Interviewer: The binder covers a surface of an XRE family transcriptional regulator from an Acidobacteriota bacterium, where helices bearing aromatic and charged residues adjoin an acidic, proline-rich stretch.

The target sequence is MDDTVRRLVALCGIFAESTGRSISTVSRYATGSGETIARLRRGHAITTRRAERALRFLSDNWPEPVEWPADIPRPAVAPDPADEPDLPVPALGDGRDALSVEPLSSN

The starting minibinder, 89 residues long, is QKINEKNLSKSSKKILKYRRKLGKKGRKLLRYLKKNPGDVNKDMALYILENLFKRIMRYVKKIAGPKDRKLVKELKKAYKKYKKLLEKQ

In silico complex, binder last:
């Protein structure tokens, strides 16, 4: 299992447990599809772009009482929210499932 | 009567930027919920808006002075406005 995939699966699991949400719900928030984390567990891949967006969503919305795992690098957070990029709402399910097609083959 | 020229400090300008950022995110979340209704999506939208507001308020706490009290109140009102709009979806 790719290290990025392992990190996402772990983070989504902790997020789900700590917030009382199902893994399918967290998967939908972070990746746009409720099936993404399950597919990653089955050995499917995720694009770098989608993985980075998922990690940023999890970091930005991480439950305050829970520590981010020390062995997983946390995406840098801009010191000033006014200077943060305006991330699109695709983290709410705008994008396609990152596991659906090879990037160049889908055109 | 210099009501429109030099009455905005650097902290005031920054707080106005925060209000604009919050409003932009609130409008995006509202558009999303209108296209994708449901309690799960509403809960997610409220969670995201609240987290953005908390991050903004952490910085506001560091930079705001007595001159900014009205602007901070307006920022909080903007949060409450979008929270209520999302809850109504």
């Amino acid at each position: 299992m790719d290290d990025t995939v392992r990190r996402l699966v772990a983070l989504c699991g902790i997020f789900a447990e700590s917030t009382g949400r199902s893994i399918s719900t967290v998967s939908r928030y972070a990746t746009g599809s409720g099936e993404t984390i399950a597919r990653l567990r089955r050995g499917h891949a995720i694009t770098t772009r989608r993985a980075e967006r998922a990690l940023r969503f999890l970091s930005d919305n991480w439950p305050e009482p829970v520590e981010w795992p020390a062995d997983i690098p946390r995406p840098a957070v801009a010191p000033d929210p006014a200077d943060e990029p305006d991330l699109p709402v695709p983290a709410l399910g705008d994008g396609r499932d990152a596991l659906s097609v090879e990037p160049l083959s889908s055109n | 009567q210099k009501i429109n020229e030099k009455n905005l400090s650097k902290s005031s300008k920054k707080i106005l930027k925060y209000r604009r950022k919050l409003g932009k995110k609130g409008r995006k979340l509202l558009r999303y919920l209108k296209k994708n209704p449901g309690d799960v999506n509403k809960d997610m939208a409220l969670y995201i808006l609240e987290n953005l507001f908390k991050r903004i308020m952490r910085y506001v706490k560091k930079i705001a002075g007595p001159k900014d009290r009205k602007l901070v109140k307006e920022l909080k009102k903007a949060y409450k406005k979008y929270k209520k709009l999302l809850e109504k979806q």

What kind of evidence do we have?

Designer: Every structure and outcome here is computed, and none is measured.

Interviewer: What happens with K24R and Y47Q?

Designer: Computed binding goes down, and the model cannot place the variant reliably. In the starting design, the binder's Lys24 forms a salt bridge with the target's Asp86, while Tyr47 rests against the target's Phe15 and Asn61 and hydrogen-bonds to the latter's backbone. Arginine keeps the charge, so the lost ring is the likelier cause, though neither mutation is isolated.

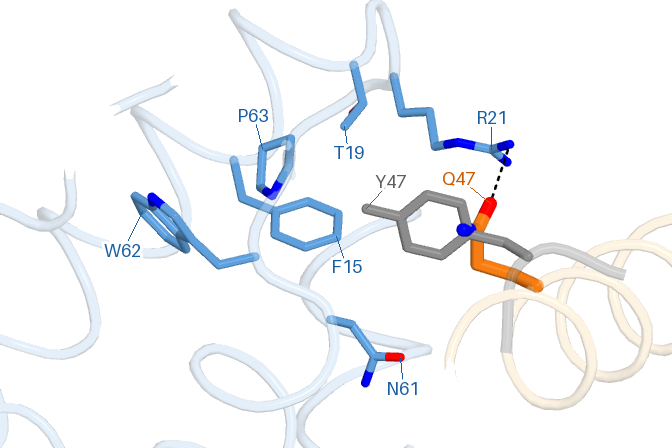
Y47Q near the target's Phe15 and Asn61, with the old side chain gray, the new one orange and target residues blue. Dashes in these pictures mark polar contacts in a single prediction; the text goes by what most predictions agree on, which may be fewer bonds.

Interviewer: And N51D?

Designer: It is predicted to destabilize the complex severely, leaving no dependable pose. The binder's Asn51 only grazes the target's Asp60 and Asn61, but a negative charge there would plausibly repel Asp60.

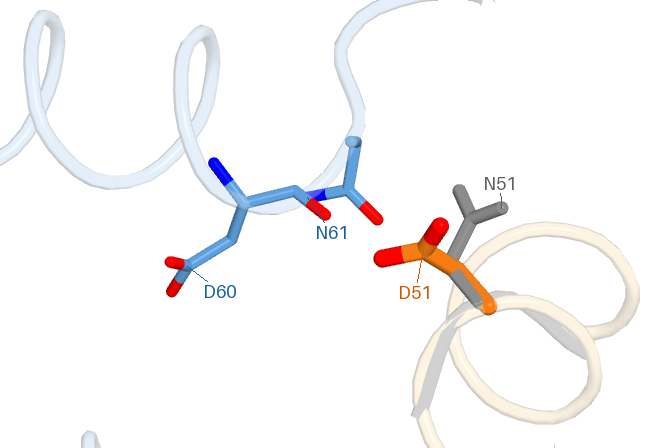
N51D laid onto the earlier pose, beside the target's Asp60 and Asn61.

Interviewer: What about K21R, D43E and Y47P together?

Designer: The variant is predicted to bind far more weakly, and its placement is uncertain. Beforehand, the binder's Lys21 touches the target's Pro81 and the backbone of Glu84, and Asp43 pairs with the target's Arg21. Proline removes the Tyr47 ring and may distort the second helix, although all three mutations could contribute.

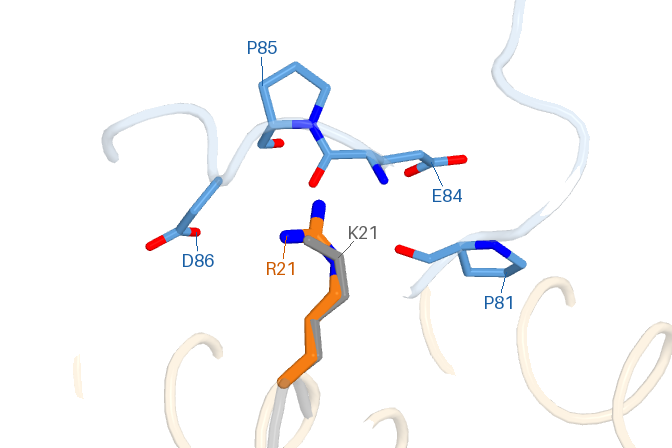
K21R laid onto the earlier pose, near the target's Pro81, Glu84 and Asp86.

Interviewer: How does K28Q fare?

Designer: It is predicted to stabilize the complex and becomes the current lead. Lys28 forms a salt bridge with the target's Asp86, whereas glutamine hydrogen-bonds to the target's Leu87 backbone and lies against Pro88 and Val89. A neutral amide seems to suit this nonpolar segment, and the binder's Lys21 picks up a bridge to Asp86.

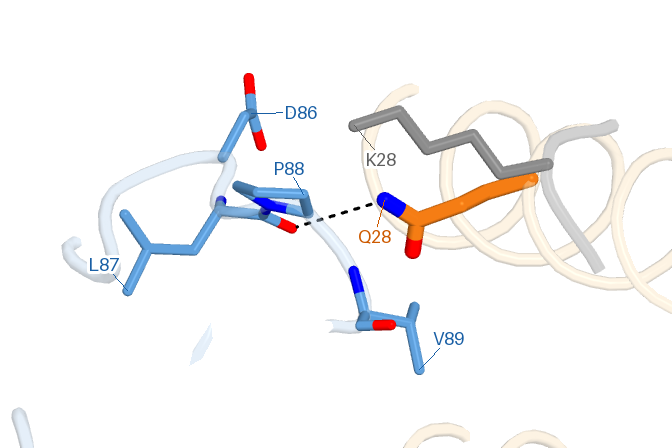
K28Q alongside the target's Asp86, Leu87, Pro88 and Val89.

Interviewer: From there, what do Q28Y, N41Q and K54N do?

Designer: The predicted effect is negative. Tyr28 keeps contact with the target's Val89 but loses Pro88 and the Leu87 hydrogen bond. Position 41 trades a faint contact with the target's Arg28 for packing against Leu92, and position 54 stops brushing the target's Glu64. The lost hydrogen bond may matter, but the effects cannot be separated.

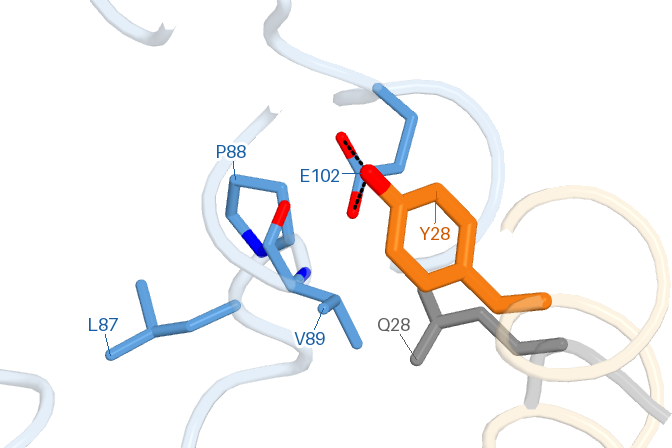
Q28Y with the target's Leu87, Pro88 and Val89.

Interviewer: What about D43L alone?

Designer: Computed binding drops sharply, and no convincing arrangement emerges. Leucine cannot make the salt bridge that the binder's Asp43 forms with the target's Arg21, which suggests that this pair anchors the interface.

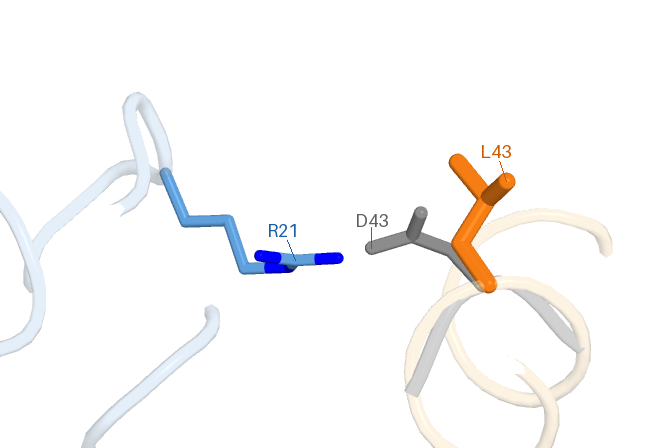
D43L laid onto the earlier pose, opposite the target's Arg21.

Interviewer: And Y32W?

Designer: Predicted binding is about the same, so the current lead stays. Tyr32 touches the target's Leu92, and tryptophan adds Val89. Meanwhile the binder's Lys17 and Gln28 lose contact with the target's Ala82 and Pro88, respectively, perhaps cancelling the gain.

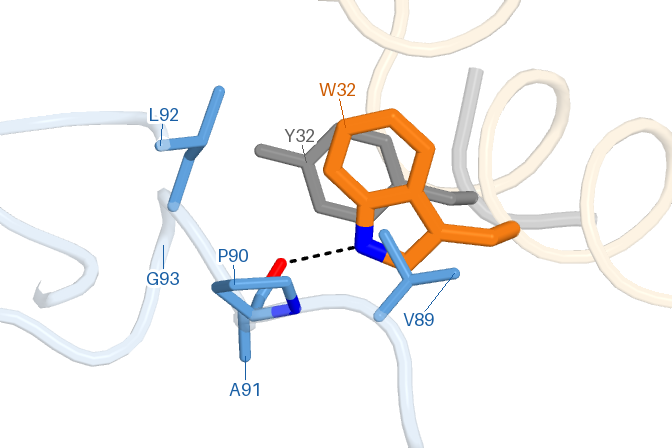
Y32W near the target's Val89, Pro90 and Leu92.

Interviewer: What does N41R do?

Designer: This variant is predicted to bind more weakly. Where asparagine lightly touches the target's Arg28, arginine brings two positive charges close together, so repulsion is a reasonable explanation. The binder's Gln28 also loses its packing against the target's Pro88.

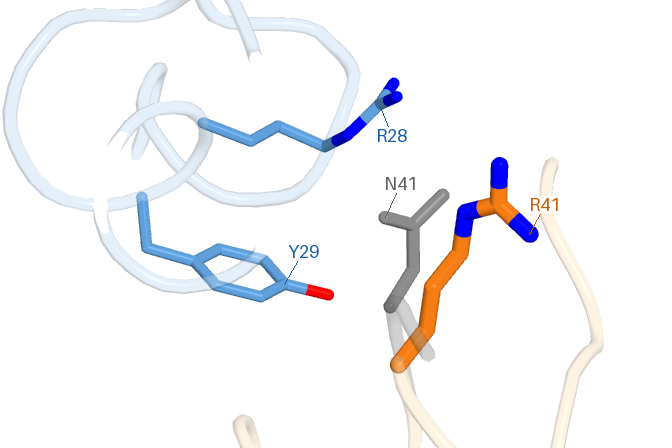
N41R beside the target's Arg28 and Tyr29.

Interviewer: How about M44F, R55K and R58V?

Designer: Together they are predicted to destabilize the complex, with no trustworthy pose. In the current lead, Met44 lies against the target's Tyr29, while Arg55 and Arg58 form salt bridges with the target's Glu84 and Glu64. A rigid ring, a shorter basic side chain or a missing charge could each be responsible.

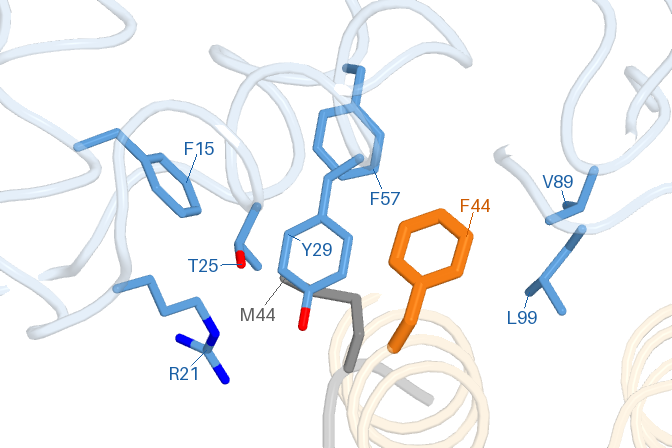
M44F among the target's Phe15, Tyr29 and Phe57.

Interviewer: And M44Q by itself?

Designer: The predicted effect is strongly negative, and the binder has no settled position. Glutamine is close to methionine in size but polar, so the site beside the target's Tyr29 probably needs a hydrophobic partner.

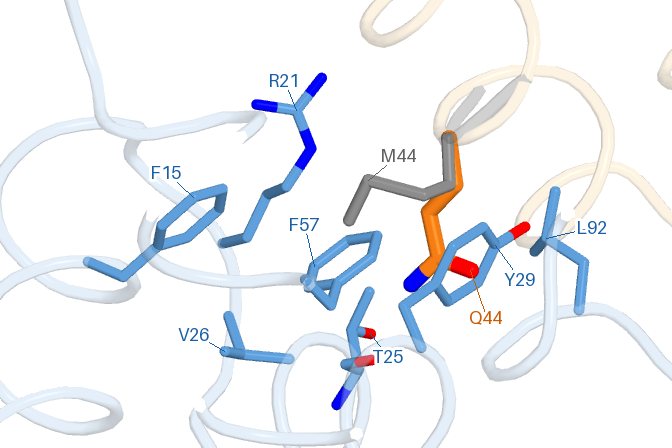
M44Q laid onto the earlier pose, among the target's Phe15, Tyr29 and Phe57.

Interviewer: What comes of D43E with R55W?

Designer: Computed binding falls steeply, without a reliable structure to inspect. Tryptophan cannot keep Arg55's salt bridge to the target's Glu84. Glutamate retains Asp43's charge, but its extra length may fit the target's Arg21 poorly. Either or both could account for the result.

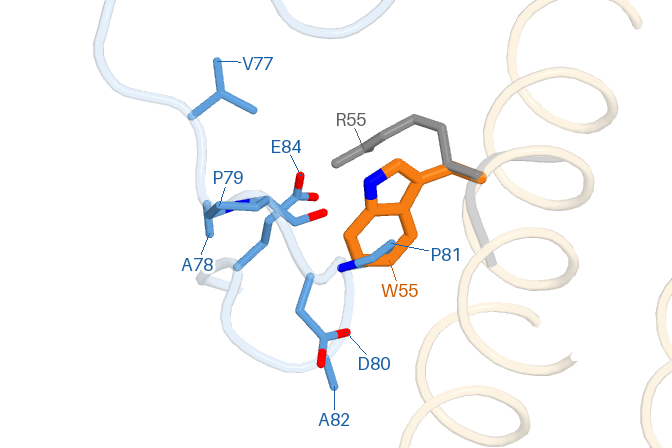
R55W laid onto the earlier pose, near the target's Pro81 and Glu84.

Interviewer: What about K21I, D43L and Y47Q?

Designer: The combination is predicted to bind much more weakly, and its pose is unresolved. It removes the groups that form salt bridges with the target's Asp86 and Arg21, along with the ring against the target's Phe15. D43L is very damaging alone, so this says little about the other two.

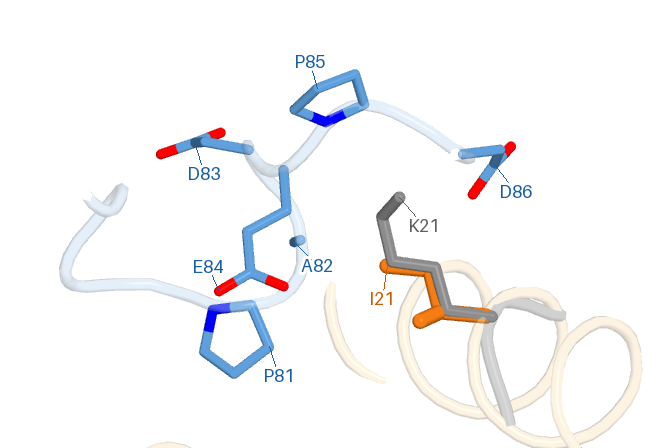
K21I laid onto the earlier pose, near the target's Pro81, Glu84 and Asp86.

Interviewer: What happens with Y32M, I48V and Y59R?

Designer: Computed binding goes up greatly, and all three join K28Q in the current lead. The pose shifts. Position 32 moves from the target's Leu92 to its Tyr29, and Val48 keeps isoleucine's contact with the target's Phe57. Arg59 holds on to the target's Pro81 but gives up tyrosine's contacts with Pro79 and Asp80. The binder's Leu29 now also meets the target's Tyr29, and its Lys25 and Gln28 settle against the target's Leu87. Better nonpolar packing may explain the gain, but no single mutation can take the credit.

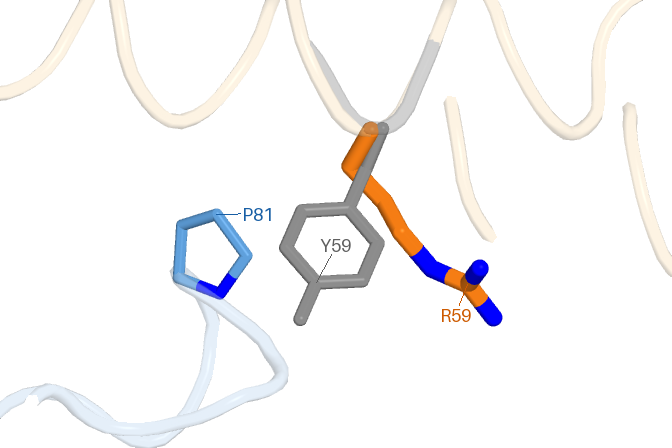
Y59R beside the target's Pro81, with the old binder laid onto the new pose.

Interviewer: And K21I alone, on this background?

Designer: The predicted effect is roughly neutral, and Lys21 is kept. Isoleucine exchanges lysine's bonds to the target's Glu84 and Asp86 for contact with Ala82. The binder's Arg59 gains the target's Asp80, while its Lys24 loses a salt bridge and its Gln28 and Leu29 lose interactions with the target's Leu87. The contacts do not explain why those losses cost so little.

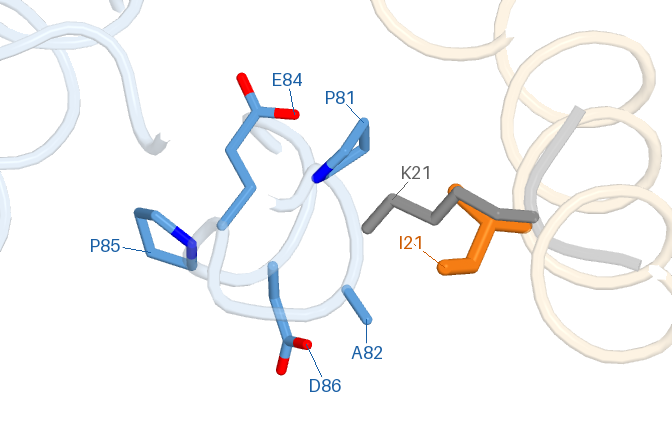
K21I with the target's Ala82, Glu84 and Asp86.

Interviewer: How do K25A and V40I fare?

Designer: The variant is predicted to bind more tightly and becomes the current lead. Ala25 only skims the target's Leu87, where lysine packs, and Ile40 meets the target's Arg21 and Thr25 as valine does, perhaps filling the space better. The hydrogen bond from the binder's Gln28 moves to the target's Pro88 backbone, Asn36 gains one to the target's Arg28, and Arg55 shifts its packing from the target's Pro81 to Asp60. Either mutation might drive this.

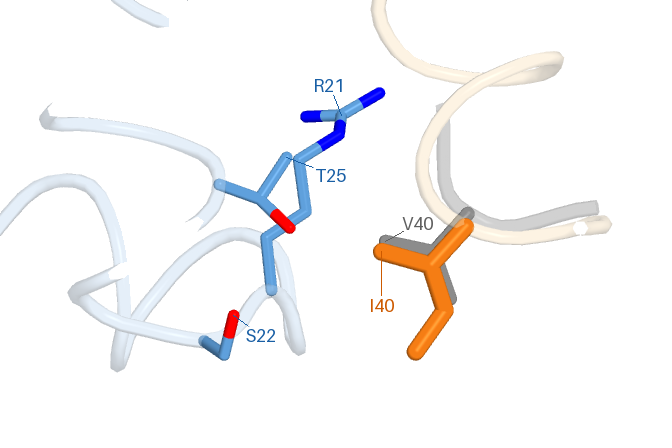
V40I beside the target's Arg21, Ser22 and Thr25.

Interviewer: What about Y47R with V48I?

Designer: They are predicted to destabilize the complex greatly, and no credible pose remains. In the current lead, Tyr47 hydrogen-bonds to the target's backbone at Asn61 and Trp62, and Val48 touches the target's Phe57. Isoleucine makes that same contact in earlier designs, so suspicion falls mainly on replacing tyrosine with a flexible, charged residue.

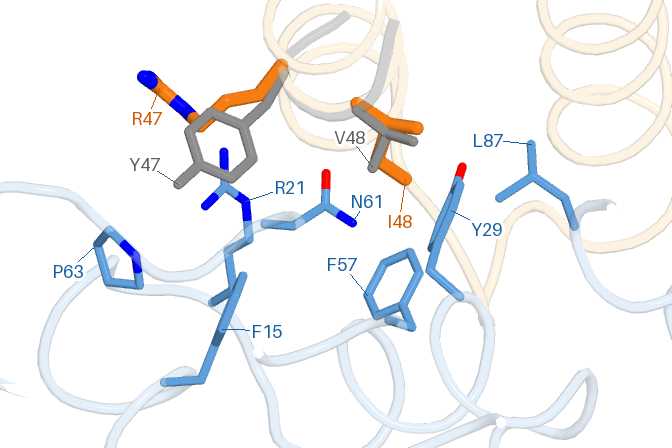
Y47R and V48I laid onto the earlier pose, near the target's Phe15, Arg21, Phe57 and Asn61.

Interviewer: Which design is best overall?

Designer: The one carrying K25A, K28Q, Y32M, V40I, I48V and Y59R, which is predicted to bind far more tightly than the start, with a confidently modelled interface.

Its sequence is QKINEKNLSKSSKKILKYRRKLGKAGRQLLRMLKKNPGDINKDMALYVLENLFKRIMRRVKKIAGPKDRKLVKELKKAYKKYKKLLEKQ

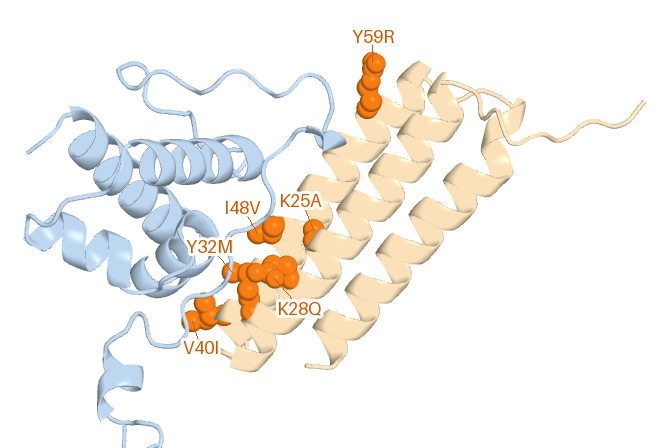
The whole final complex, with the target pale blue, the binder pale orange and side chains that differ from the start as orange spheres.

Interviewer: So what does this target want from a binder?

Designer: The predictions favor hydrophobic side chains against the target's Phe15, Tyr29 and Phe57. The binder's Met44 reaches all three, supported by its Leu29, Met32, Ala45 and Val48. Around that core, they favor an aspartate at binder position 43 for the target's Arg21, a tyrosine at 47 and a neutral amide at 51 for the target's Asn61, and a glutamine at 28 for the target's backbone near Leu87 and Pro88. The case for Tyr47 rests on combined mutations only.

The binder's Lys14, Lys24 and Arg55 pair with the target's Asp80, Asp86 and Glu84, although the bridges to Asp86 appear dispensable. The predictions argue against a positive charge at binder position 41, a negative charge at 51, a polar replacement at 44 and loss of the acid at 43. Even a position that hardly touches the target should avoid carrying the same charge as the residue it faces.